Design review of a nanobody against a PqqD family protein

An asparagine, forming the one-residue link between a strand and a helix, marked the site considered here on a PqqD family protein from Bacillota. Nearby strands, helices and loops offered a mixture of hydrophobic and charged side chains.

Target sequence: MKLKKEFILREIAGEYILVPTGETTLNFNGLITVNELGAFIWNNIEKVNSEEDILKLILDEYEVEENIAREDLNEFLNKLKAAEII

Starting nanobody (VHH) sequence: EVQLVESGGGVVQPGGSLRLSCAASGFHIATQTMYWYRQAAGIERELIARIRLTGSIEYVDSVKGRFTISRDNSENTMYLQMNSLRAEDTGLYYCAKQNSFGLDLGDSRIWGQGTLVTVSS

All structures and outcomes were computed rather than measured, with each effect judged by comparing predicted interfaces. Each trial altered the binder in the best design so far, called the template. Numbering ran sequentially along each chain, without an antibody scheme.

Trial 1 changed glutamine 32 to tyrosine in CDR1 and leucine 105 to threonine in CDR3. The starting nanobody could not be placed reliably on the target, so neither old residue had known partners. With these replacements, binding was expected to decrease relative to the template. The variant's position was also uncertain, leaving no contacts to explain the result.

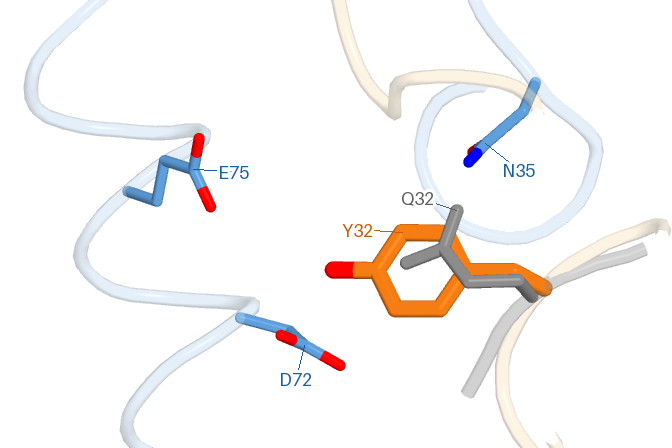
Glutamine 32 to tyrosine, with the old side chain gray, the new one orange, and target Asn35, Asp72 and Glu75 blue. The close-ups each come from a single predicted structure, whose polar contacts are dashed; the text counts only contacts that most of the models share.

Trial 2 changed threonine 31 to asparagine in CDR1 and glycine 102 to alanine in CDR3, again without known contacts. The pair rendered the binder less potent in the prediction. No dependable binding mode emerged to suggest why.

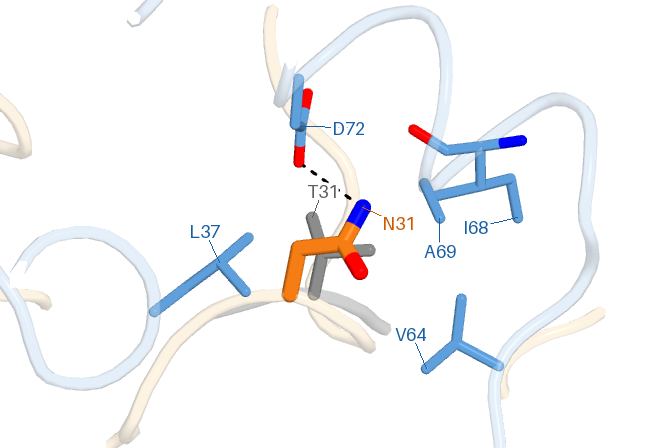
Threonine 31 to asparagine, near target Val64, Ile68 and Asp72.

Trial 3 changed leucine 53 to isoleucine in CDR2 and arginine 109 to lysine in CDR3, where the old partners were equally unknown. Incorporating both was predicted to boost affinity, and this variant became the template. The nanobody now had a defined position. Ile53 lay against target Glu36, Leu37 and Tyr62, and its backbone hydrogen-bonded to Glu36, while Lys109 formed a salt bridge with target Glu15. Isoleucine branches closer to the backbone than leucine and may have fitted that patch better, and the shorter lysine may have placed its charge more suitably. Neither could be credited alone.

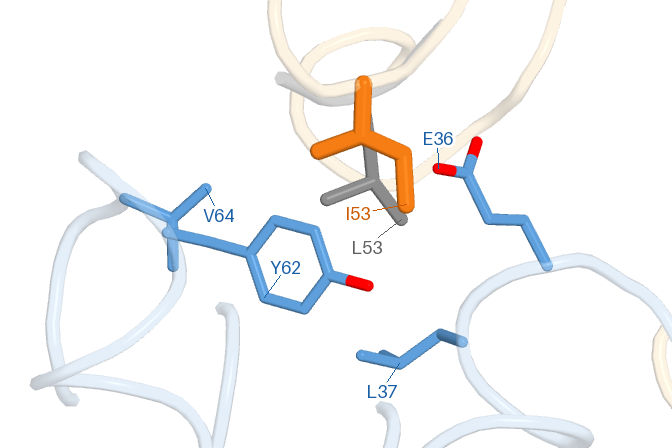
Leucine 53 to isoleucine, with target Glu36, Leu37, Tyr62 and Val64.

Trial 4 changed histidine 28 to valine in CDR1 and glycine 102 to proline. His28 had rested on target Ile68, and Gly102 had shared a backbone hydrogen bond with target Thr33. Predicted binding suffered greatly, and the complex lost its defined arrangement. Proline lacks an amide hydrogen and restricts the backbone, so it plausibly disrupted pairing with the target strand, although losing the histidine could also have mattered.

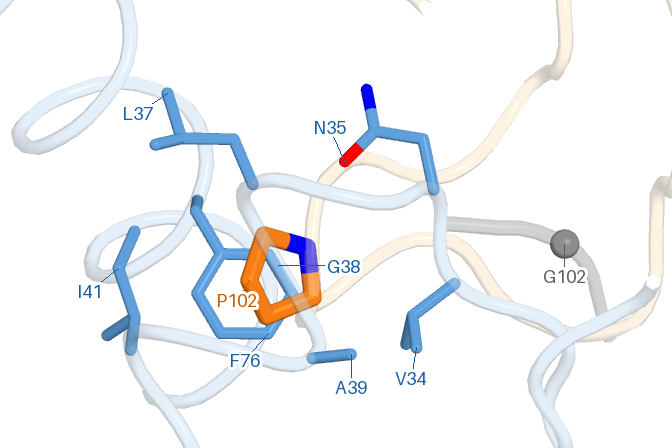
Glycine 102 to proline, overlaid on the template's pose near target Val34, Asn35 and Phe76.

Trial 5 changed alanine 30 to serine in CDR1, and serine 100 to glycine and glycine 102 to serine in CDR3. Ala30 had grazed target Val64, Ser100 had hydrogen-bonded to target Lys79, and Gly102 had paired with the target backbone at Thr33. What the three did, basically, was reduce computed binding. No new contacts could be trusted. Glycine at position 100 removed a hydroxyl and may have made CDR3 too flexible.

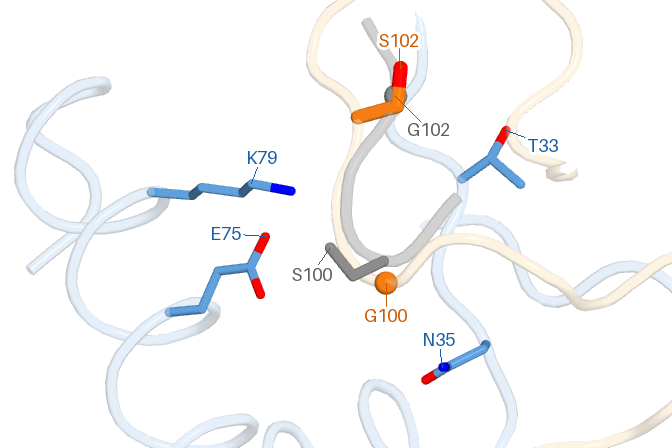
Serine 100 to glycine and glycine 102 to serine, with target Thr33, Asn35 and Lys79.

Trial 6 changed isoleucine 53 to phenylalanine and, in CDR3, leucine 103 to proline. Ile53 had sat against target Glu36, Leu37 and Tyr62, while Leu103 had brushed target Phe28, Leu31 and Ile32. In the presence of these replacements, modelled binding appeared diminished, and the placement became uncertain. The ring may have been too bulky for its patch, or proline may have distorted CDR3 beside its backbone pairing.

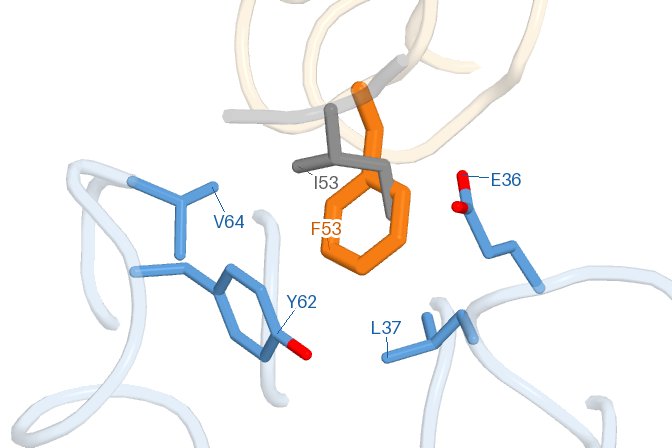
Isoleucine 53 to phenylalanine, with target Glu36, Leu37 and Tyr62.

Trial 7 changed phenylalanine 101 to tyrosine and leucine 103 to methionine, both in CDR3. Phe101 had nestled among target Ile32, Lys79, Leu80, Ala83 and Ile85, and Leu103 had lightly met target Phe28, Leu31 and Ile32. Binding was expected to fall below that of the template. The variant had no reliable position, but the largely hydrophobic pocket suggested a cost for burying tyrosine's hydroxyl. The more flexible methionine may have contributed.

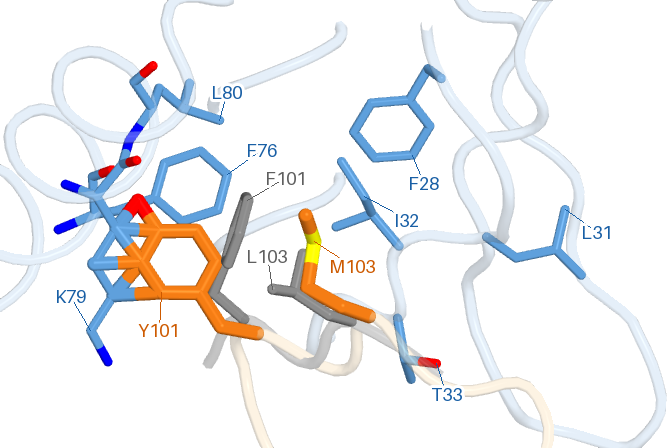
Phenylalanine 101 to tyrosine and leucine 103 to methionine, with target Phe28, Ile32, Phe76 and Leu80.

Trial 8 changed aspartate 104 to arginine and leucine 105 to tryptophan in CDR3. Both had skimmed target Leu31 and Thr33, and Leu105 had also just reached target Ile17. The replacements were predicted to render the binder less potent, and its orientation was unresolved. Such light contacts explained little, though reversing a charge and adding bulk could have reshaped the loop.

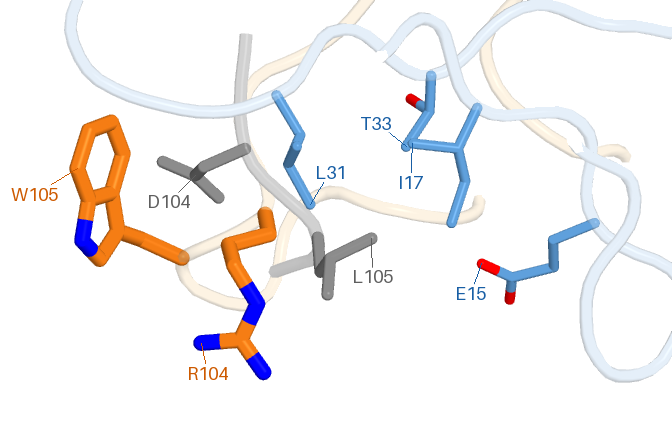
Aspartate 104 to arginine and leucine 105 to tryptophan, overlaid on the template's pose near target Ile17, Leu31 and Thr33.

Trial 9 changed threonine 31 to serine, serine 100 to tyrosine and phenylalanine 101 to valine. Thr31 had pressed against target Val64 and Asp72 and hydrogen-bonded to the latter. Ser100 had bonded to target Lys79, and Phe101 had occupied the hydrophobic pocket. Incorporating the three reduced predicted affinity and left no well-defined interface. Valine probably underfilled the pocket, while tyrosine may have crowded the loop, and serine lacked threonine's methyl group for packing.

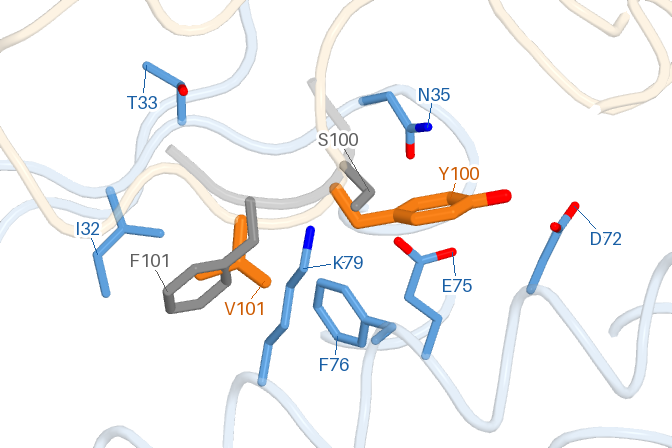
Serine 100 to tyrosine and phenylalanine 101 to valine, with target Ile32, Asn35, Phe76 and Lys79.

Trial 10 changed alanine 30 to methionine, asparagine 99 to serine and phenylalanine 101 to glutamate. Ala30 had been at the edge of target Val64, Asn99 in CDR3 had shared a backbone hydrogen bond with target Asn35, and Phe101 had filled its pocket. With this combination, computed binding suffered and the nanobody's position became doubtful. Putting a carboxylate among hydrophobic side chains seemed the likeliest cause, even with target Lys79 close by, but it was not tested alone.

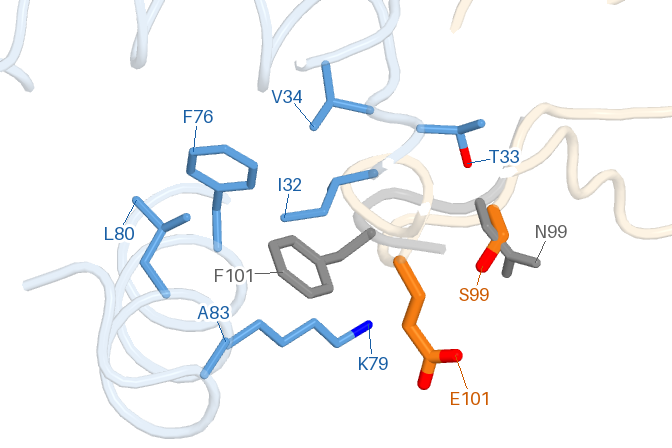
Asparagine 99 to serine and phenylalanine 101 to glutamate, overlaid on the template's pose near target Ile32, Val34, Lys79 and Leu80.

Trial 11 changed glutamine 32 to tyrosine and threonine 33 to lysine in CDR1. The old residues had hydrogen-bonded to target Asn35 and Glu36, respectively. The basic effect was to reduce predicted binding, with no trustworthy contacts remaining. Although lysine could in principle pair with target Glu36, both new side chains may have been too large to preserve these close polar contacts.

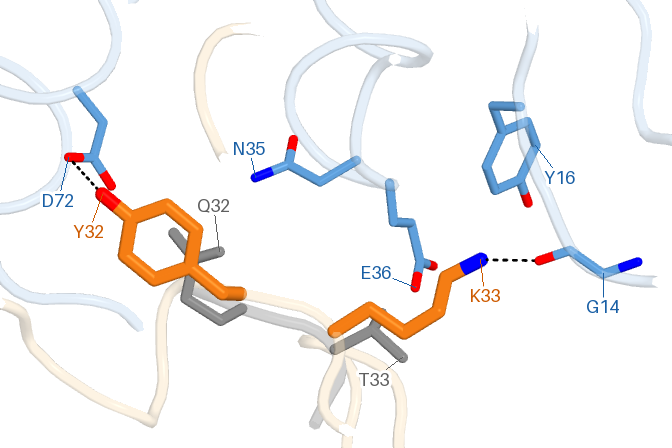
Glutamine 32 to tyrosine and threonine 33 to lysine, with target Tyr16, Asn35 and Glu36.

Trial 12 changed isoleucine 53 to tryptophan and phenylalanine 101 to glutamate. Ile53 had covered the patch around target Leu37 and Tyr62, and Phe101 had reached between target Ile32 and Leu80. With both replacements present, modelled binding appeared diminished, and no clear docking arrangement survived. Both hydrophobic contacts may have been disturbed, one by bulk and the other by charge.

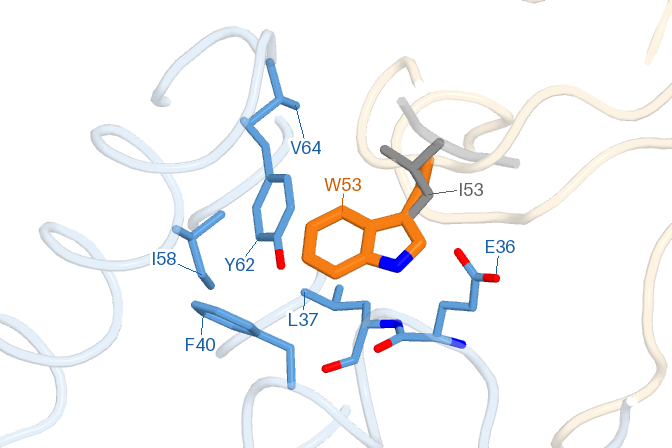
Isoleucine 53 to tryptophan, with target Leu37, Phe40, Ile58 and Tyr62.

Trial 13 changed tyrosine 35 to leucine in CDR1 and leucine 105 to tryptophan. Binder Tyr35 had made glancing contact with target Gly14, as had Leu105 with target Ile17, Leu31 and Thr33. Binding was expected to decrease relative to the template, and the variant could not be placed securely. Together with trial 8, this suggested that tryptophan fitted poorly at position 105, though the sparse contacts offered no firm explanation.

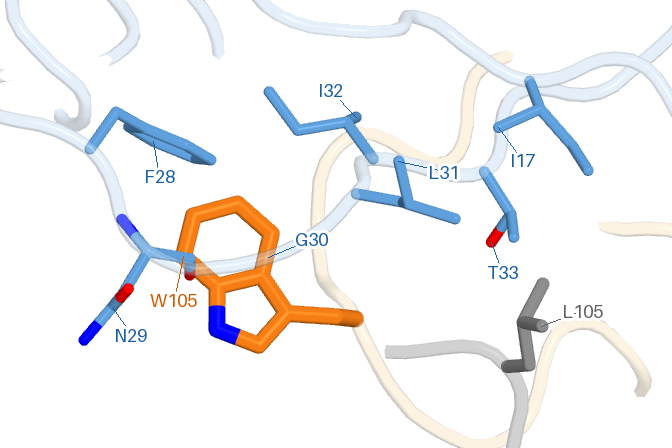
Leucine 105 to tryptophan, overlaid on the template's pose near target Ile17, Phe28, Leu31 and Thr33.

Trial 14 changed glutamine 32 to asparagine and, in CDR3, glutamine 98 to threonine. Gln32 had hydrogen-bonded to target Asn35, while Gln98 had lain against target Val34 and Asn35 and bonded to the Val34 backbone. The pair left the binder less potent in the prediction, without a settled orientation. The shorter side chains may have failed to reach their partners.

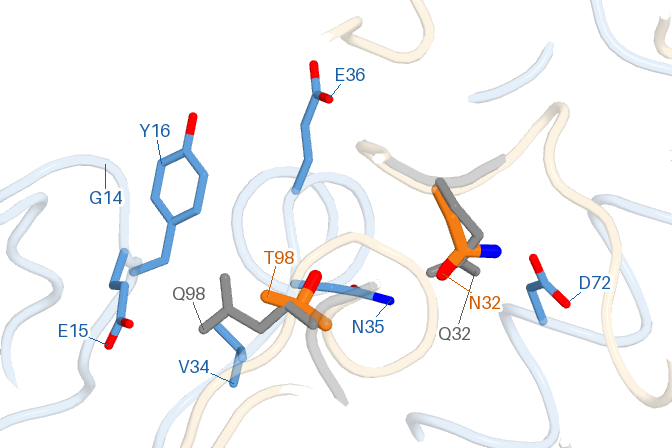
Glutamine 32 to asparagine and glutamine 98 to threonine, overlaid on the template's pose near target Val34, Asn35 and Glu36.

Trial 15 changed alanine 30 to serine, glycine 102 to serine and glycine 106 to glutamate. Ala30 had grazed target Val64, Gly102 had paired with the backbone of target Thr33, and Gly106 in CDR3 had lacked a consistent partner. Incorporating these was predicted to boost affinity greatly, and all three joined Ile53 and Lys109 in the new template.

Ser30 brushed target Val64 and Ile68, Ser102 kept the backbone bond, and Glu106 made no lasting target contact. More changed elsewhere. Thr31 gained packing against target Ile68, Gln98 gained a hydrogen bond to target Thr33, and Ser100 exchanged its bond to target Lys79 for backbone pairing with target Asn35. Replacing two glycines may have steadied CDR3 along the target strand. Trial 5 had contained the same two new serines, so the difference lay in keeping Ser100, adding Glu106, or both.

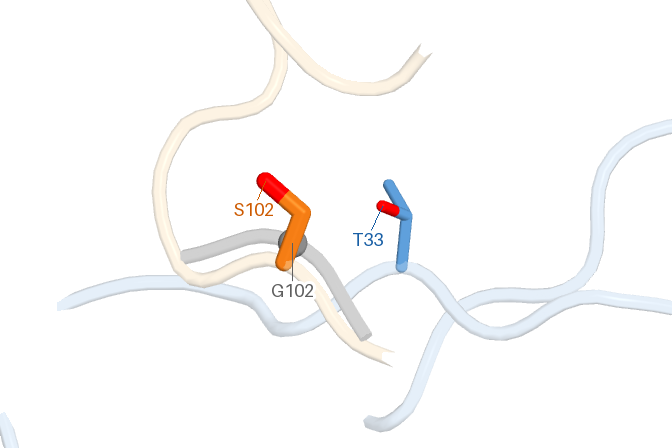
Glycine 102 to serine, beside target Thr33.

Trial 16 changed serine 30 to threonine, threonine 31 to serine and serine 100 to threonine. Ser30 had lightly touched target Val64 and Ile68, Thr31 had rested on both and hydrogen-bonded to target Asp72, and Ser100 had paired with the backbone of target Asn35. Predicted binding suffered severely, and the interface became indeterminate. Each replacement only added or removed a methyl group, so the loss suggested a close fit, with packing lost at position 31 or crowding introduced at position 30 or 100.

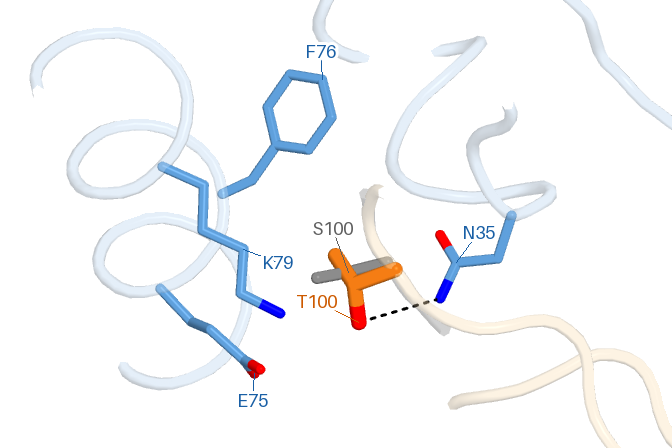
Serine 100 to threonine, with target Asn35, Glu75, Phe76 and Lys79.

The best design overall came from trial 15 and differed from the start by Ser30, Ile53, Ser102, Glu106 and Lys109. It had a confidently modelled interface and was predicted to bind far better than the starting nanobody.

Final sequence: EVQLVESGGGVVQPGGSLRLSCAASGFHISTQTMYWYRQAAGIERELIARIRITGSIEYVDSVKGRFTISRDNSENTMYLQMNSLRAEDTGLYYCAKQNSFSLDLEDSKIWGQGTLVTVSS

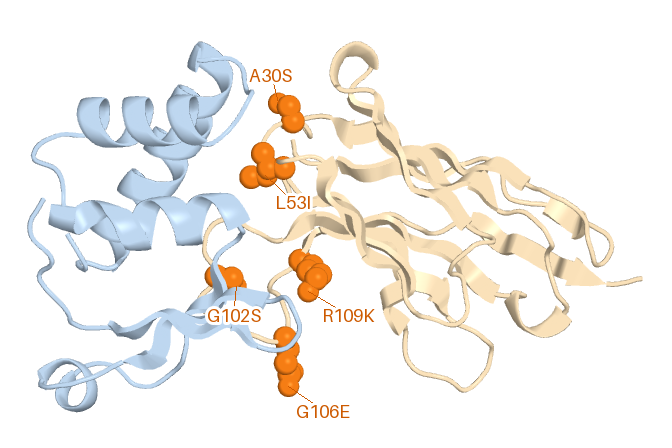
The whole final complex, with the target pale blue, the binder pale orange and the side chains that differ from the start as orange spheres.

The predictions favored a CDR3 whose backbone paired with target Asn35 through positions 99 and 100, and with target Thr33 through position 102. Beside this pairing, they favored phenylalanine at 101, in the pocket formed by target Ile32, Phe76, Lys79, Leu80, Ala83 and Ile85. Leucines at 103 and 105 covered target Phe28 and Leu31 through Thr33, and a compact, branched isoleucine at 53 suited target Leu37 and Tyr62.

The favored polar residues were threonine at 31 for target Asp72, glutamines at 32 and 98 for target Asn35 and Thr33, threonine at 33 for target Glu36, and a small serine at 100. Positive charges at binder Arg52 and Lys109 met target Glu11 and Glu15, although Arg52 was never varied.

The predictions disfavored variants with proline at 102 or 103, aromatic rings at 53, tryptophan at 105, shorter replacements for the two glutamines, or a smaller, hydroxylated or charged residue at 101. Glycine, threonine and tyrosine at 100 also appeared only in poorer variants. Because every trial combined replacements, each preference at a single position remained an inference.